The target is dCTP deaminase, dUMP-forming.

Target sequence: MLLSDRDLRAEITAGRFSIDPFDDTLVQPSSIDVRLDCMFRVFNNTRYTHIDPARQQDELTSLVELVDGEPFVLHPGGFVLGSTLELFTLPEDLAGRLEGKSSLGRLGLLTHSTAGFIDPGFCGHITLELSNVANLPITLWPGMKIGQLCVLRLTSPAEHPYGSASAGSKYQGQRGPTPSRSYENFIKNT

Starting minibinder sequence: RLVPPRRSPDYEVEEYYSYSYFAEDGTIYRVINYRVIDKDGNVYYYYVVINEDTGEINYYYVYYRR

In silico complex, binder last:
Amino acid sequence: MLLSDRDLRAEITAGRFSIDPFDDTLVQPSSIDVRLDCMFRVFNNTRYTHIDPARQQDELTSLVELVDGEPFVLHPGGFVLGSTLELFTLPEDLAGRLEGKSSLGRLGLLTHSTAGFIDPGFCGHITLELSNVANLPITLWPGMKIGQLCVLRLTSPAEHPYGSASAGSKYQGQRGPTPSRSYENFIKNT
Amino acid sequence: RLVPPRRSPDYEVEEYYSYSYFAEDGTIYRVINYRVIDKDGNVYYYYVVINEDTGEINYYYVYYRR
Repeated sequence: MLLSDRDLRAEITAGRFSIDPFDDTLVQPSSIDVRLDCMFRVFNNTRYTHIDPARQQDELTSLVELVDGEPFVLHPGGFVLGSTLELFTLPEDLAGRLEGKSSLGRLGLLTHSTAGFIDPGFCGHITLELSNVANLPITLWPGMKIGQLCVLRLTSPAEHPYGSASAGSKYQGQRGPTPSRSYENFIKNT
Repeated sequence: RLVPPRRSPDYEVEEYYSYSYFAEDGTIYRVINYRVIDKDGNVYYYYVVINEDTGEINYYYVYYRR
């Protein structure tokens, strides 16, 4: 069940759902706008000949932090990982879905998270998958509205919430975008 | 000059954005973005990344072909 602006404010006021920093002006009728942080993961095109989802490629991306007041320039066909400025904490009965903004989509900037279904119990900044499908460079300004979070109520609380060893999830709220862990989906030992 | 060592007399080169960032090791890099218009009117984009400590320059060609 998709939460409206009323439901979102009620959950935040009750302390069940938290956004830090919270800006009430970002609440939309059925979502909350999210802003871009200043940290990015850029792809290293000289370290590997190709991306292999089955391999742990630790040098595939490098974390960078923009100097204050400067943009990141995303070139046509470019792809970079960003993160939300906001730290989100979801209770065991709320899930999230990250969506782009139509205003940016019309410029050729696709904002997505393929891990963009945010499991109940999640605590962290959301990693953004930023693609430029236009024919011109796009400037990415830290603090800009980059996407929106839709929040969904489960019909019952999750049996195994994200980080269900519970104390661990508090310490998983690292800043900045995280690299892919696709290699863990491949059962290859020996 | 921080761009490719030579431009053709018939080429126009325009720097349109530059910015700096910190790598994890604290090294500061400067990125300079260029647009080139060749003699036939074709528009190309590329950028350079300069290590501010060493002056090393790396070139990155922006693929524009469809």

All structures and binding changes described here are computed predictions, not laboratory measurements.

## Trial 1: Asn33 to His

Problem: The starting design, the current lead for now, has no reliably modelled position on the target. How does Asn33 to His, in its second strand, change binding?

Solution: It is predicted to erode binding, so Asn33 stays. The variant cannot be placed reliably either, leaving no contacts to explain the drop.

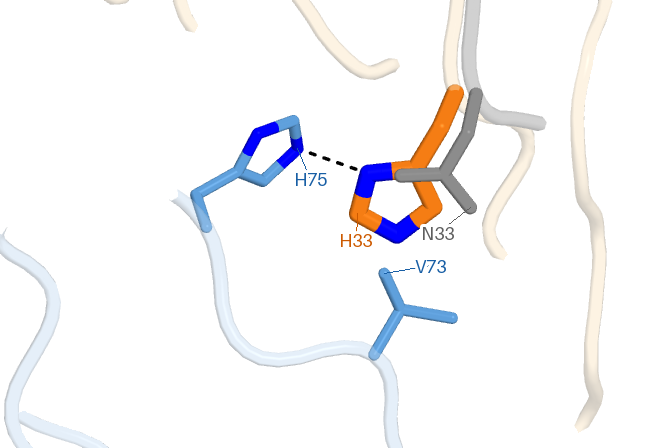
Asn33 to His near target Val73 and His75, with the old side chain gray, the new one orange and target residues blue. The close-ups each come from a single predicted structure, whose polar contacts are dashed; a bond that most other predictions lack is treated as absent in the text.

## Trial 2: Ser20 to Tyr

Problem: Ser20 lies in the binder's first strand, its contacts still uncertain. What happens to binding in the Ser20 to Tyr variant?

Solution: Predicted binding goes down, and Ser20 is kept. Tyrosine is much bulkier, but without a trustworthy model of either complex the cause remains open.

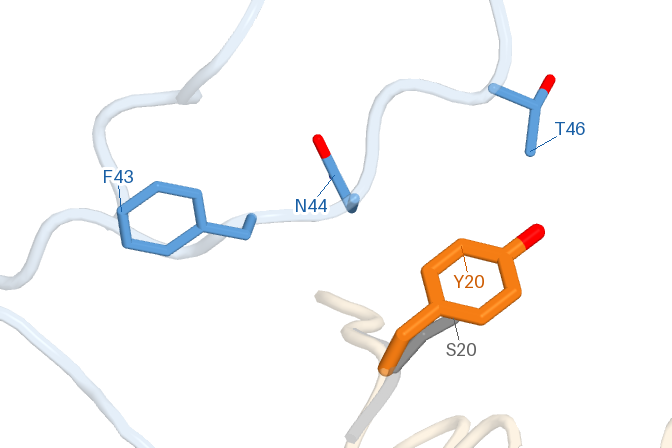
Ser20 to Tyr near target Phe43, Asn44 and Thr46, with the old binder laid onto the new pose.

## Trial 3: Tyr21 to Val

Problem: Binder Tyr21, next along that strand, also has no dependable contacts. Does Tyr21 to Val lose or gain affinity relative to the current lead?

Solution: It gains predicted affinity and becomes the current lead. The binder now takes a defined position, with Val21 against target Val64, Glu65 and Leu66. Compact, branched valine favors strands and probably fits this largely nonpolar patch better than a ring.

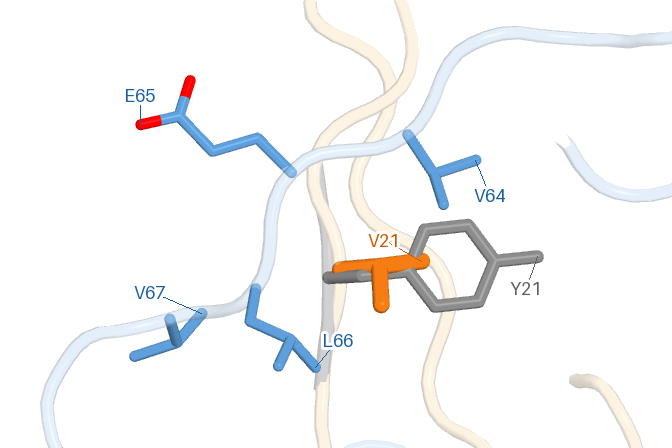
Tyr21 to Val beside target Val64, Glu65, Leu66 and Val67.

## Trial 4: Ser20 to Ala

Problem: Binder Ser20 touches target Val67, and its backbone hydrogen-bonds to that residue's backbone and to target Glu70. Does Ser20 to Ala improve binding, or is it a liability?

Solution: Neither; it is predicted to be neutral, and Ser20 stays. Alanine keeps all these contacts, suggesting that the hydroxyl is dispensable. Elsewhere, binder Tyr17 and Tyr19 gain interactions with target Val73, while binder Val21 loses touch with target Glu65.

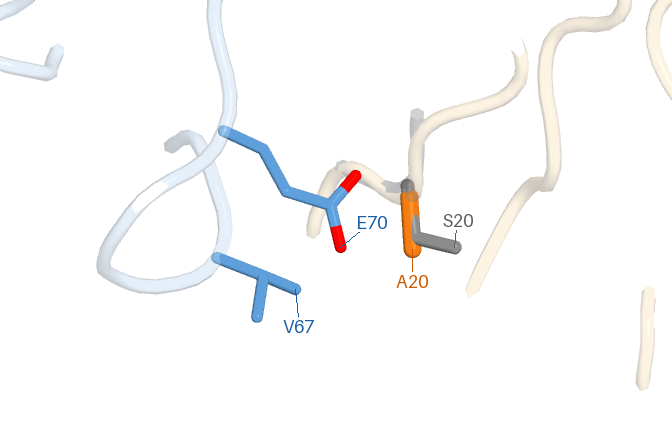
Ser20 to Ala beside target Val67 and Glu70.

## Trial 5: Glu24 to Met

Problem: Glu24, in a binder loop, rests against target Leu63. Would one expect the Glu24 to Met variant to bind less well than the current lead?

Solution: Yes, weaker binding is expected, and Glu24 remains. The binder's placement becomes uncertain. Although methionine seems a natural partner for leucine, this loop position may be exposed enough to prefer a polar tip.

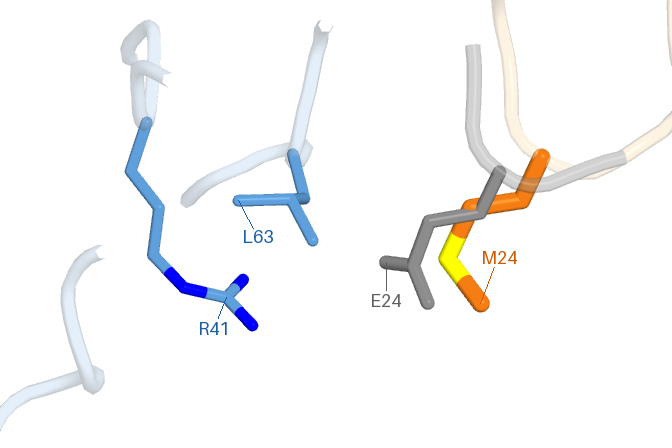
Glu24 to Met near target Arg41 and Leu63, with the variant laid onto the earlier design's pose.

## Trial 6: Glu24 to Val

Problem: How does Glu24 to Val, which shortens the binder side chain touching target Leu63, change binding?

Solution: It erodes predicted binding and is set aside. Again no reliable complex emerges. Two differently shaped nonpolar residues both fall short, so lost polarity is a plausible shared cause.

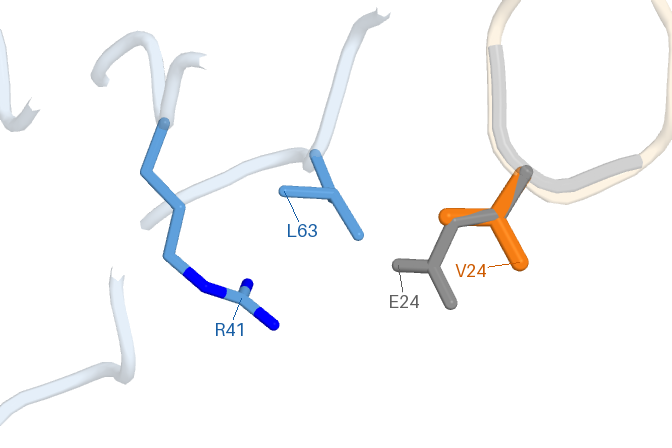
Glu24 to Val near target Arg41 and Leu63.

## Trial 7: Asn33 to Phe

Problem: In the current lead, Asn33 contacts target Val73 and His75 and hydrogen-bonds to the latter. What happens to binding with Asn33 to Phe?

Solution: Predicted binding falls sharply, so Asn33 is retained. The variant has no clear position on the target. Phenylalanine cannot supply the hydrogen bond and may crowd the site; together with the earlier histidine result, this suggests a need for a small polar group.

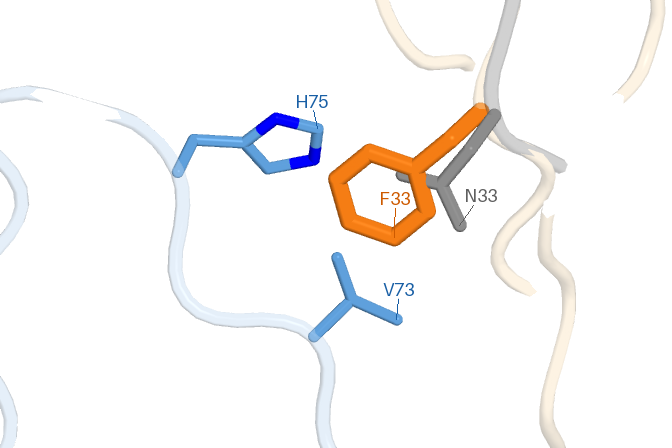
Asn33 to Phe near target Val73 and His75, with the variant laid onto the earlier design's pose.

## Trial 8: Tyr19 to Arg

Problem: Tyr19, in the binder's first strand, lies across target Leu66, Glu70, Phe72 and Val73. Does Tyr19 to Arg lose or gain affinity?

Solution: It loses a great deal of predicted affinity, and Tyr19 stays. The binder no longer docks convincingly. Arginine could in principle pair with the glutamate, but the patch is mostly hydrophobic and probably needs a broad ring to cover it.

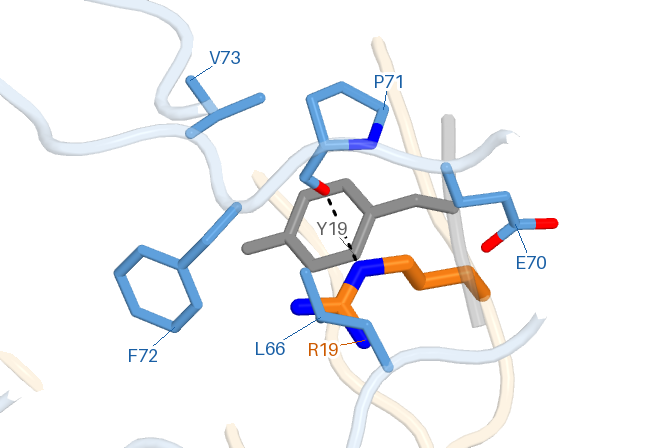
Tyr19 to Arg among target Leu66, Glu70, Pro71, Phe72 and Val73.

## Trial 9: Tyr47 to Thr

Problem: Tyr47, in the binder's third strand, leans on target His75. Does Tyr47 to Thr improve binding, or is it a liability?

Solution: It is a predicted liability and is not carried forward. The modelled arrangement becomes unreliable. Threonine suits strands, but is probably too short to reach the histidine as the tyrosine ring does.

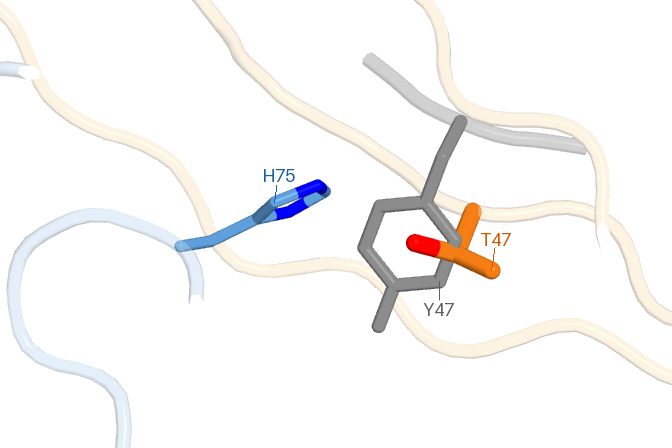
Tyr47 to Thr near target His75.

## Trial 10: Val21 to Gly

Problem: Binder Val21 sits against target Val64, Glu65 and Leu66. Would one anticipate weaker binding from Val21 to Gly?

Solution: Yes, far weaker binding is predicted, so Val21 remains. No dependable binding position is found. Glycine removes the side chain and makes the backbone more flexible, which likely costs both packing and strand stability.

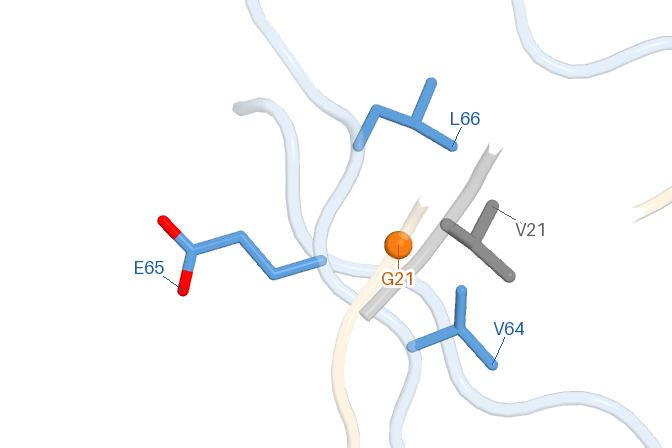
Val21 to Gly beside target Val64, Glu65 and Leu66.

## Trial 11: Val21 to Arg

Problem: The target patch under binder Val21 includes acidic Glu65 between Val64 and Leu66. How does Val21 to Arg change binding?

Solution: It severely erodes predicted binding, and the current lead stands. The complex is too uncertain to show any salt bridge. A long, charged side chain is probably hard to accommodate against the two hydrophobic residues.

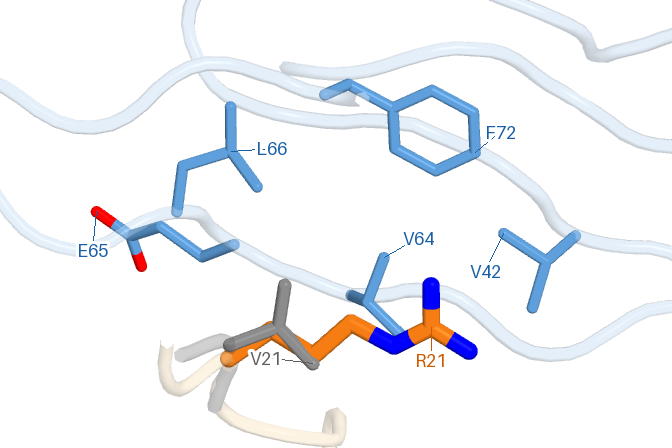
Val21 to Arg near target Val42, Val64, Glu65, Leu66 and Phe72.

## Trial 12: Phe22 to Arg

Problem: Phe22, in the binder's first strand, touches target Val67 and shares a backbone hydrogen bond with target Glu65. What happens to binding with Phe22 to Arg?

Solution: Predicted binding goes up, making this the current lead. Arg22 keeps both contacts and adds a salt bridge to Glu65. Target Asp68 gains a salt bridge with binder Arg30 and a hydrogen bond from the backbone of binder Ser20, which gives up its packing against target Val67 and its bond to target Glu70. Charge pairing along this acidic stretch likely explains the gain. Neighboring strand residues point opposite ways, which may be why arginine suits position 22 but not 21.

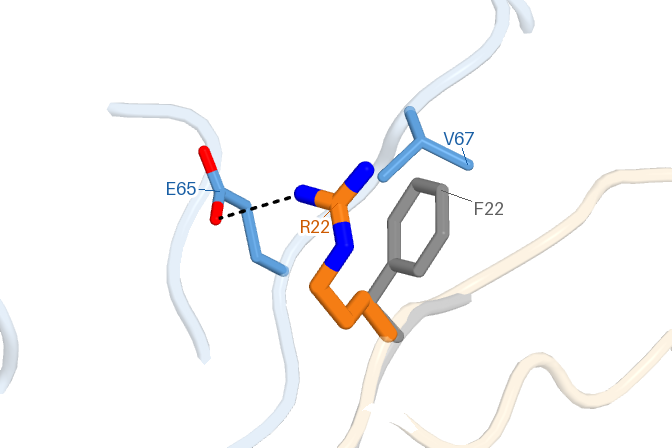
Phe22 to Arg beside target Glu65 and Val67.

## Trial 13: Val21 to Tyr

Problem: With Arg22 in place, binder Val21 still meets target Val64, Glu65 and Leu66. Does Val21 to Tyr, restoring the starting residue, lose or gain affinity?

Solution: It loses affinity in the prediction, and Val21 is kept. Tyrosine touches Val64 and Leu66 but not Glu65. Binder Tyr19 also parts from target Pro71, and binder Arg30 from target Asp68, suggesting that the larger ring shifts the surrounding interface.

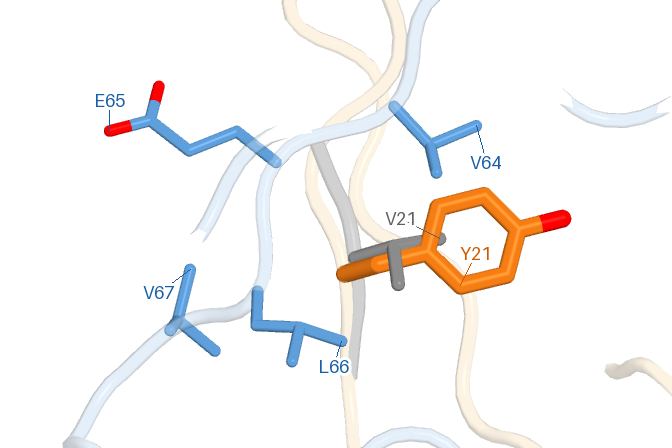
Val21 to Tyr beside target Val64, Glu65, Leu66 and Val67.

## Trial 14: Tyr16 to Phe

Problem: Tyr16, in the binder's first strand, rests on target Pro137. Does Tyr16 to Phe improve binding, or is it a liability?

Solution: It greatly improves predicted binding, and the variant becomes the current lead. Phe16 keeps the proline contact, while binder Tyr45 now reaches target His75. Removing the hydroxyl may spare the cost of burying a polar group, though these modest contact changes do not fully explain so large a gain.

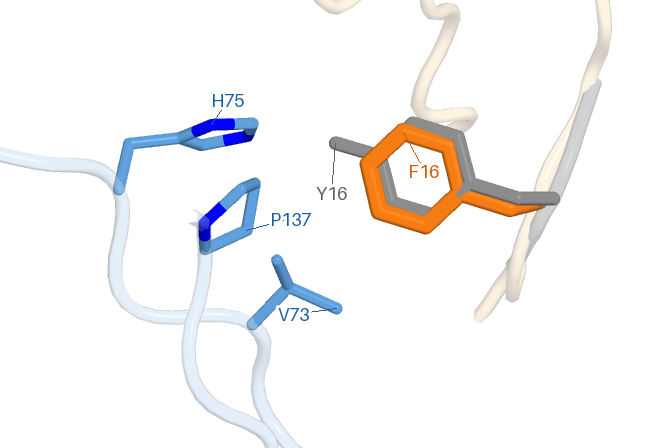
Tyr16 to Phe near target Val73, His75 and Pro137.

## Trial 15: Ile50 to Val

Problem: Ile50, in the binder's third strand, makes no consistent contact with the target. Would one expect the Ile50 to Val variant to bind less well?

Solution: No, comparable binding is expected, and Ile50 stays. Valine has no lasting target partner either. Exchanging similar branched residues away from the interface probably disturbs little.

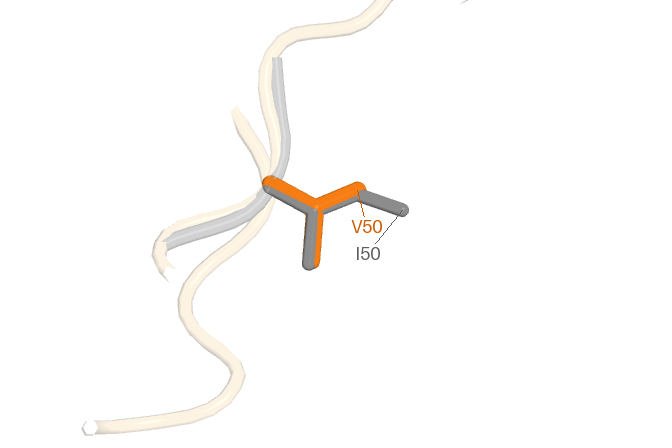
Ile50 to Val, with no target residue close enough to be drawn.

## Trial 16: Glu24 to Gln

Problem: Binder Glu24 still touches target Leu63. How does Glu24 to Gln change binding?

Solution: It leaves predicted binding about as is, so Glu24 remains. Glutamine keeps the leucine contact, although binder Tyr64 loses touch with target Asn135. Set beside methionine and valine, this suggests that a polar side chain of this length matters more than its charge.

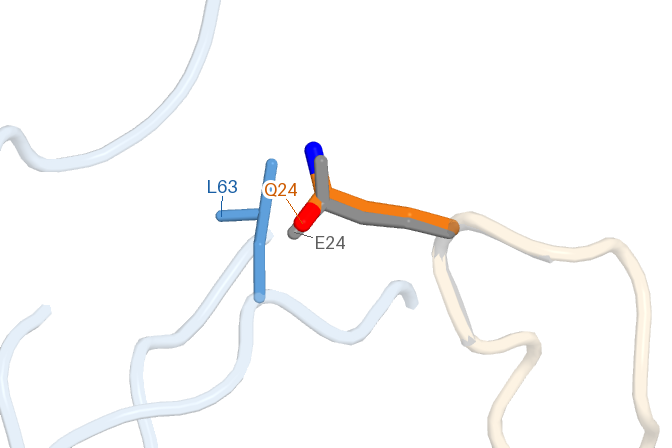
Glu24 to Gln beside target Leu63.

## Trial 17: Tyr64 to Phe

Problem: Tyr64, in a binder loop, contacts target Pro76 and Asn135. What happens to binding in the Tyr64 to Phe variant?

Solution: Predicted binding roughly stays put, and Tyr64 is retained. Phenylalanine holds on to Pro76 but not Asn135, so the hydroxyl and the asparagine contact appear to contribute little.

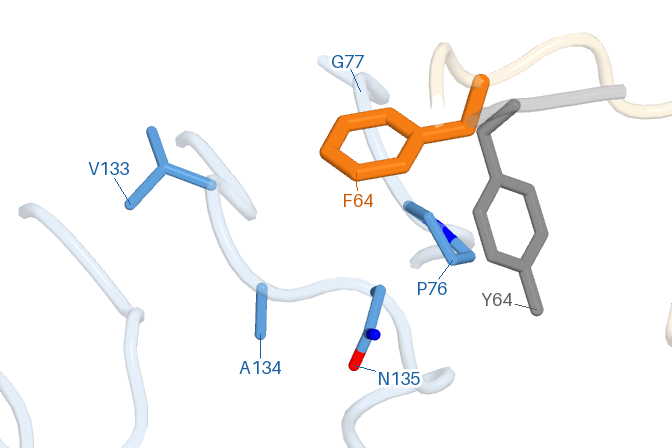
Tyr64 to Phe near target Pro76, Gly77, Val133, Ala134 and Asn135.

## Trial 18: Val21 to Trp

Problem: Binder Val21 nestles against target Val64, Glu65 and Leu66. Does Val21 to Trp lose or gain affinity relative to the current lead?

Solution: It loses predicted affinity and is not adopted. Tryptophan keeps target Val64 but trades Glu65 and Leu66 for Val42 and Phe72. Binder Tyr19, Tyr60 and Val62 gain interactions, yet binder Ser20 loses its bond to target Asp68 and binder Arg22 leaves target Val67. The bulky ring probably displaces the first strand at a cost the new contacts cannot repay.

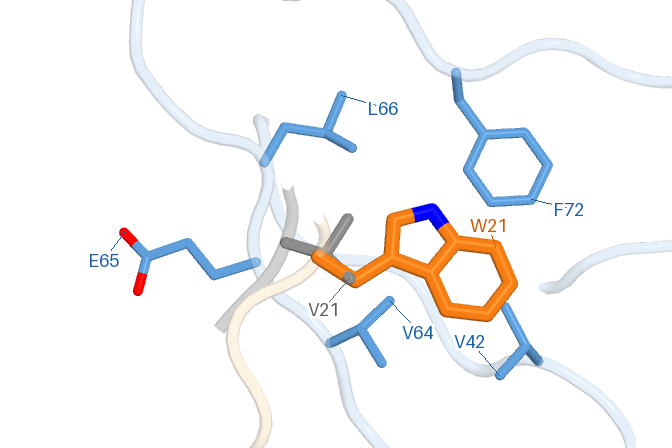
Val21 to Trp among target Val42, Val64, Glu65, Leu66 and Phe72.

## What this target wants

The best design overall carries the substitutions Tyr16 to Phe, Tyr21 to Val and Phe22 to Arg. Its interface is confidently modelled, and it is predicted to bind far better than the start.

Final minibinder sequence: RLVPPRRSPDYEVEEFYSYSVRAEDGTIYRVINYRVIDKDGNVYYYYVVINEDTGEINYYYVYYRR

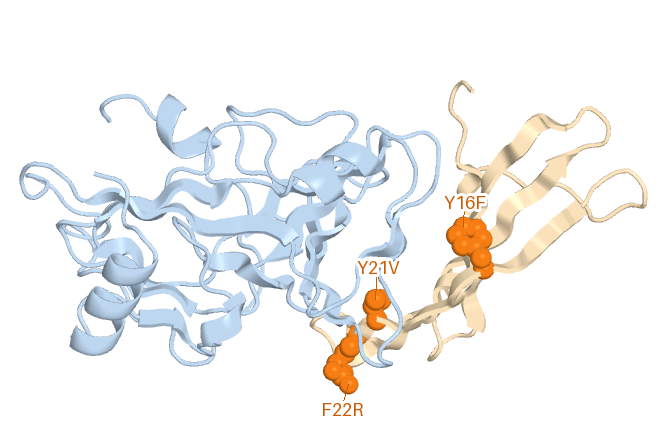
The whole final complex, with the target pale blue, the binder pale orange and side chains that differ from the start as orange spheres.

The predictions favor a binder whose first strand pairs backbone to backbone with target Glu65 and Val67. Along that strand, they favor phenylalanine at 16 against target Pro137, tyrosine at 19 over the hydrophobic patch around target Phe72, compact valine at 21 against target Val64 and Leu66, and arginine at 22 to meet target Glu65. Around target His75, they prefer a small hydrogen-bonding asparagine at binder position 33 and an aromatic ring at 47. Binder position 24 does best with polar glutamate or glutamine, while 20, 50 and 64 tolerate conservative substitutions.

In the binder, the predictions argue against glycine, arginine or large rings at 21, arginine at 19, rings at 33, a short side chain at 47, nonpolar residues at 24, and tyrosine at 16 or, on less certain structural grounds, at 20.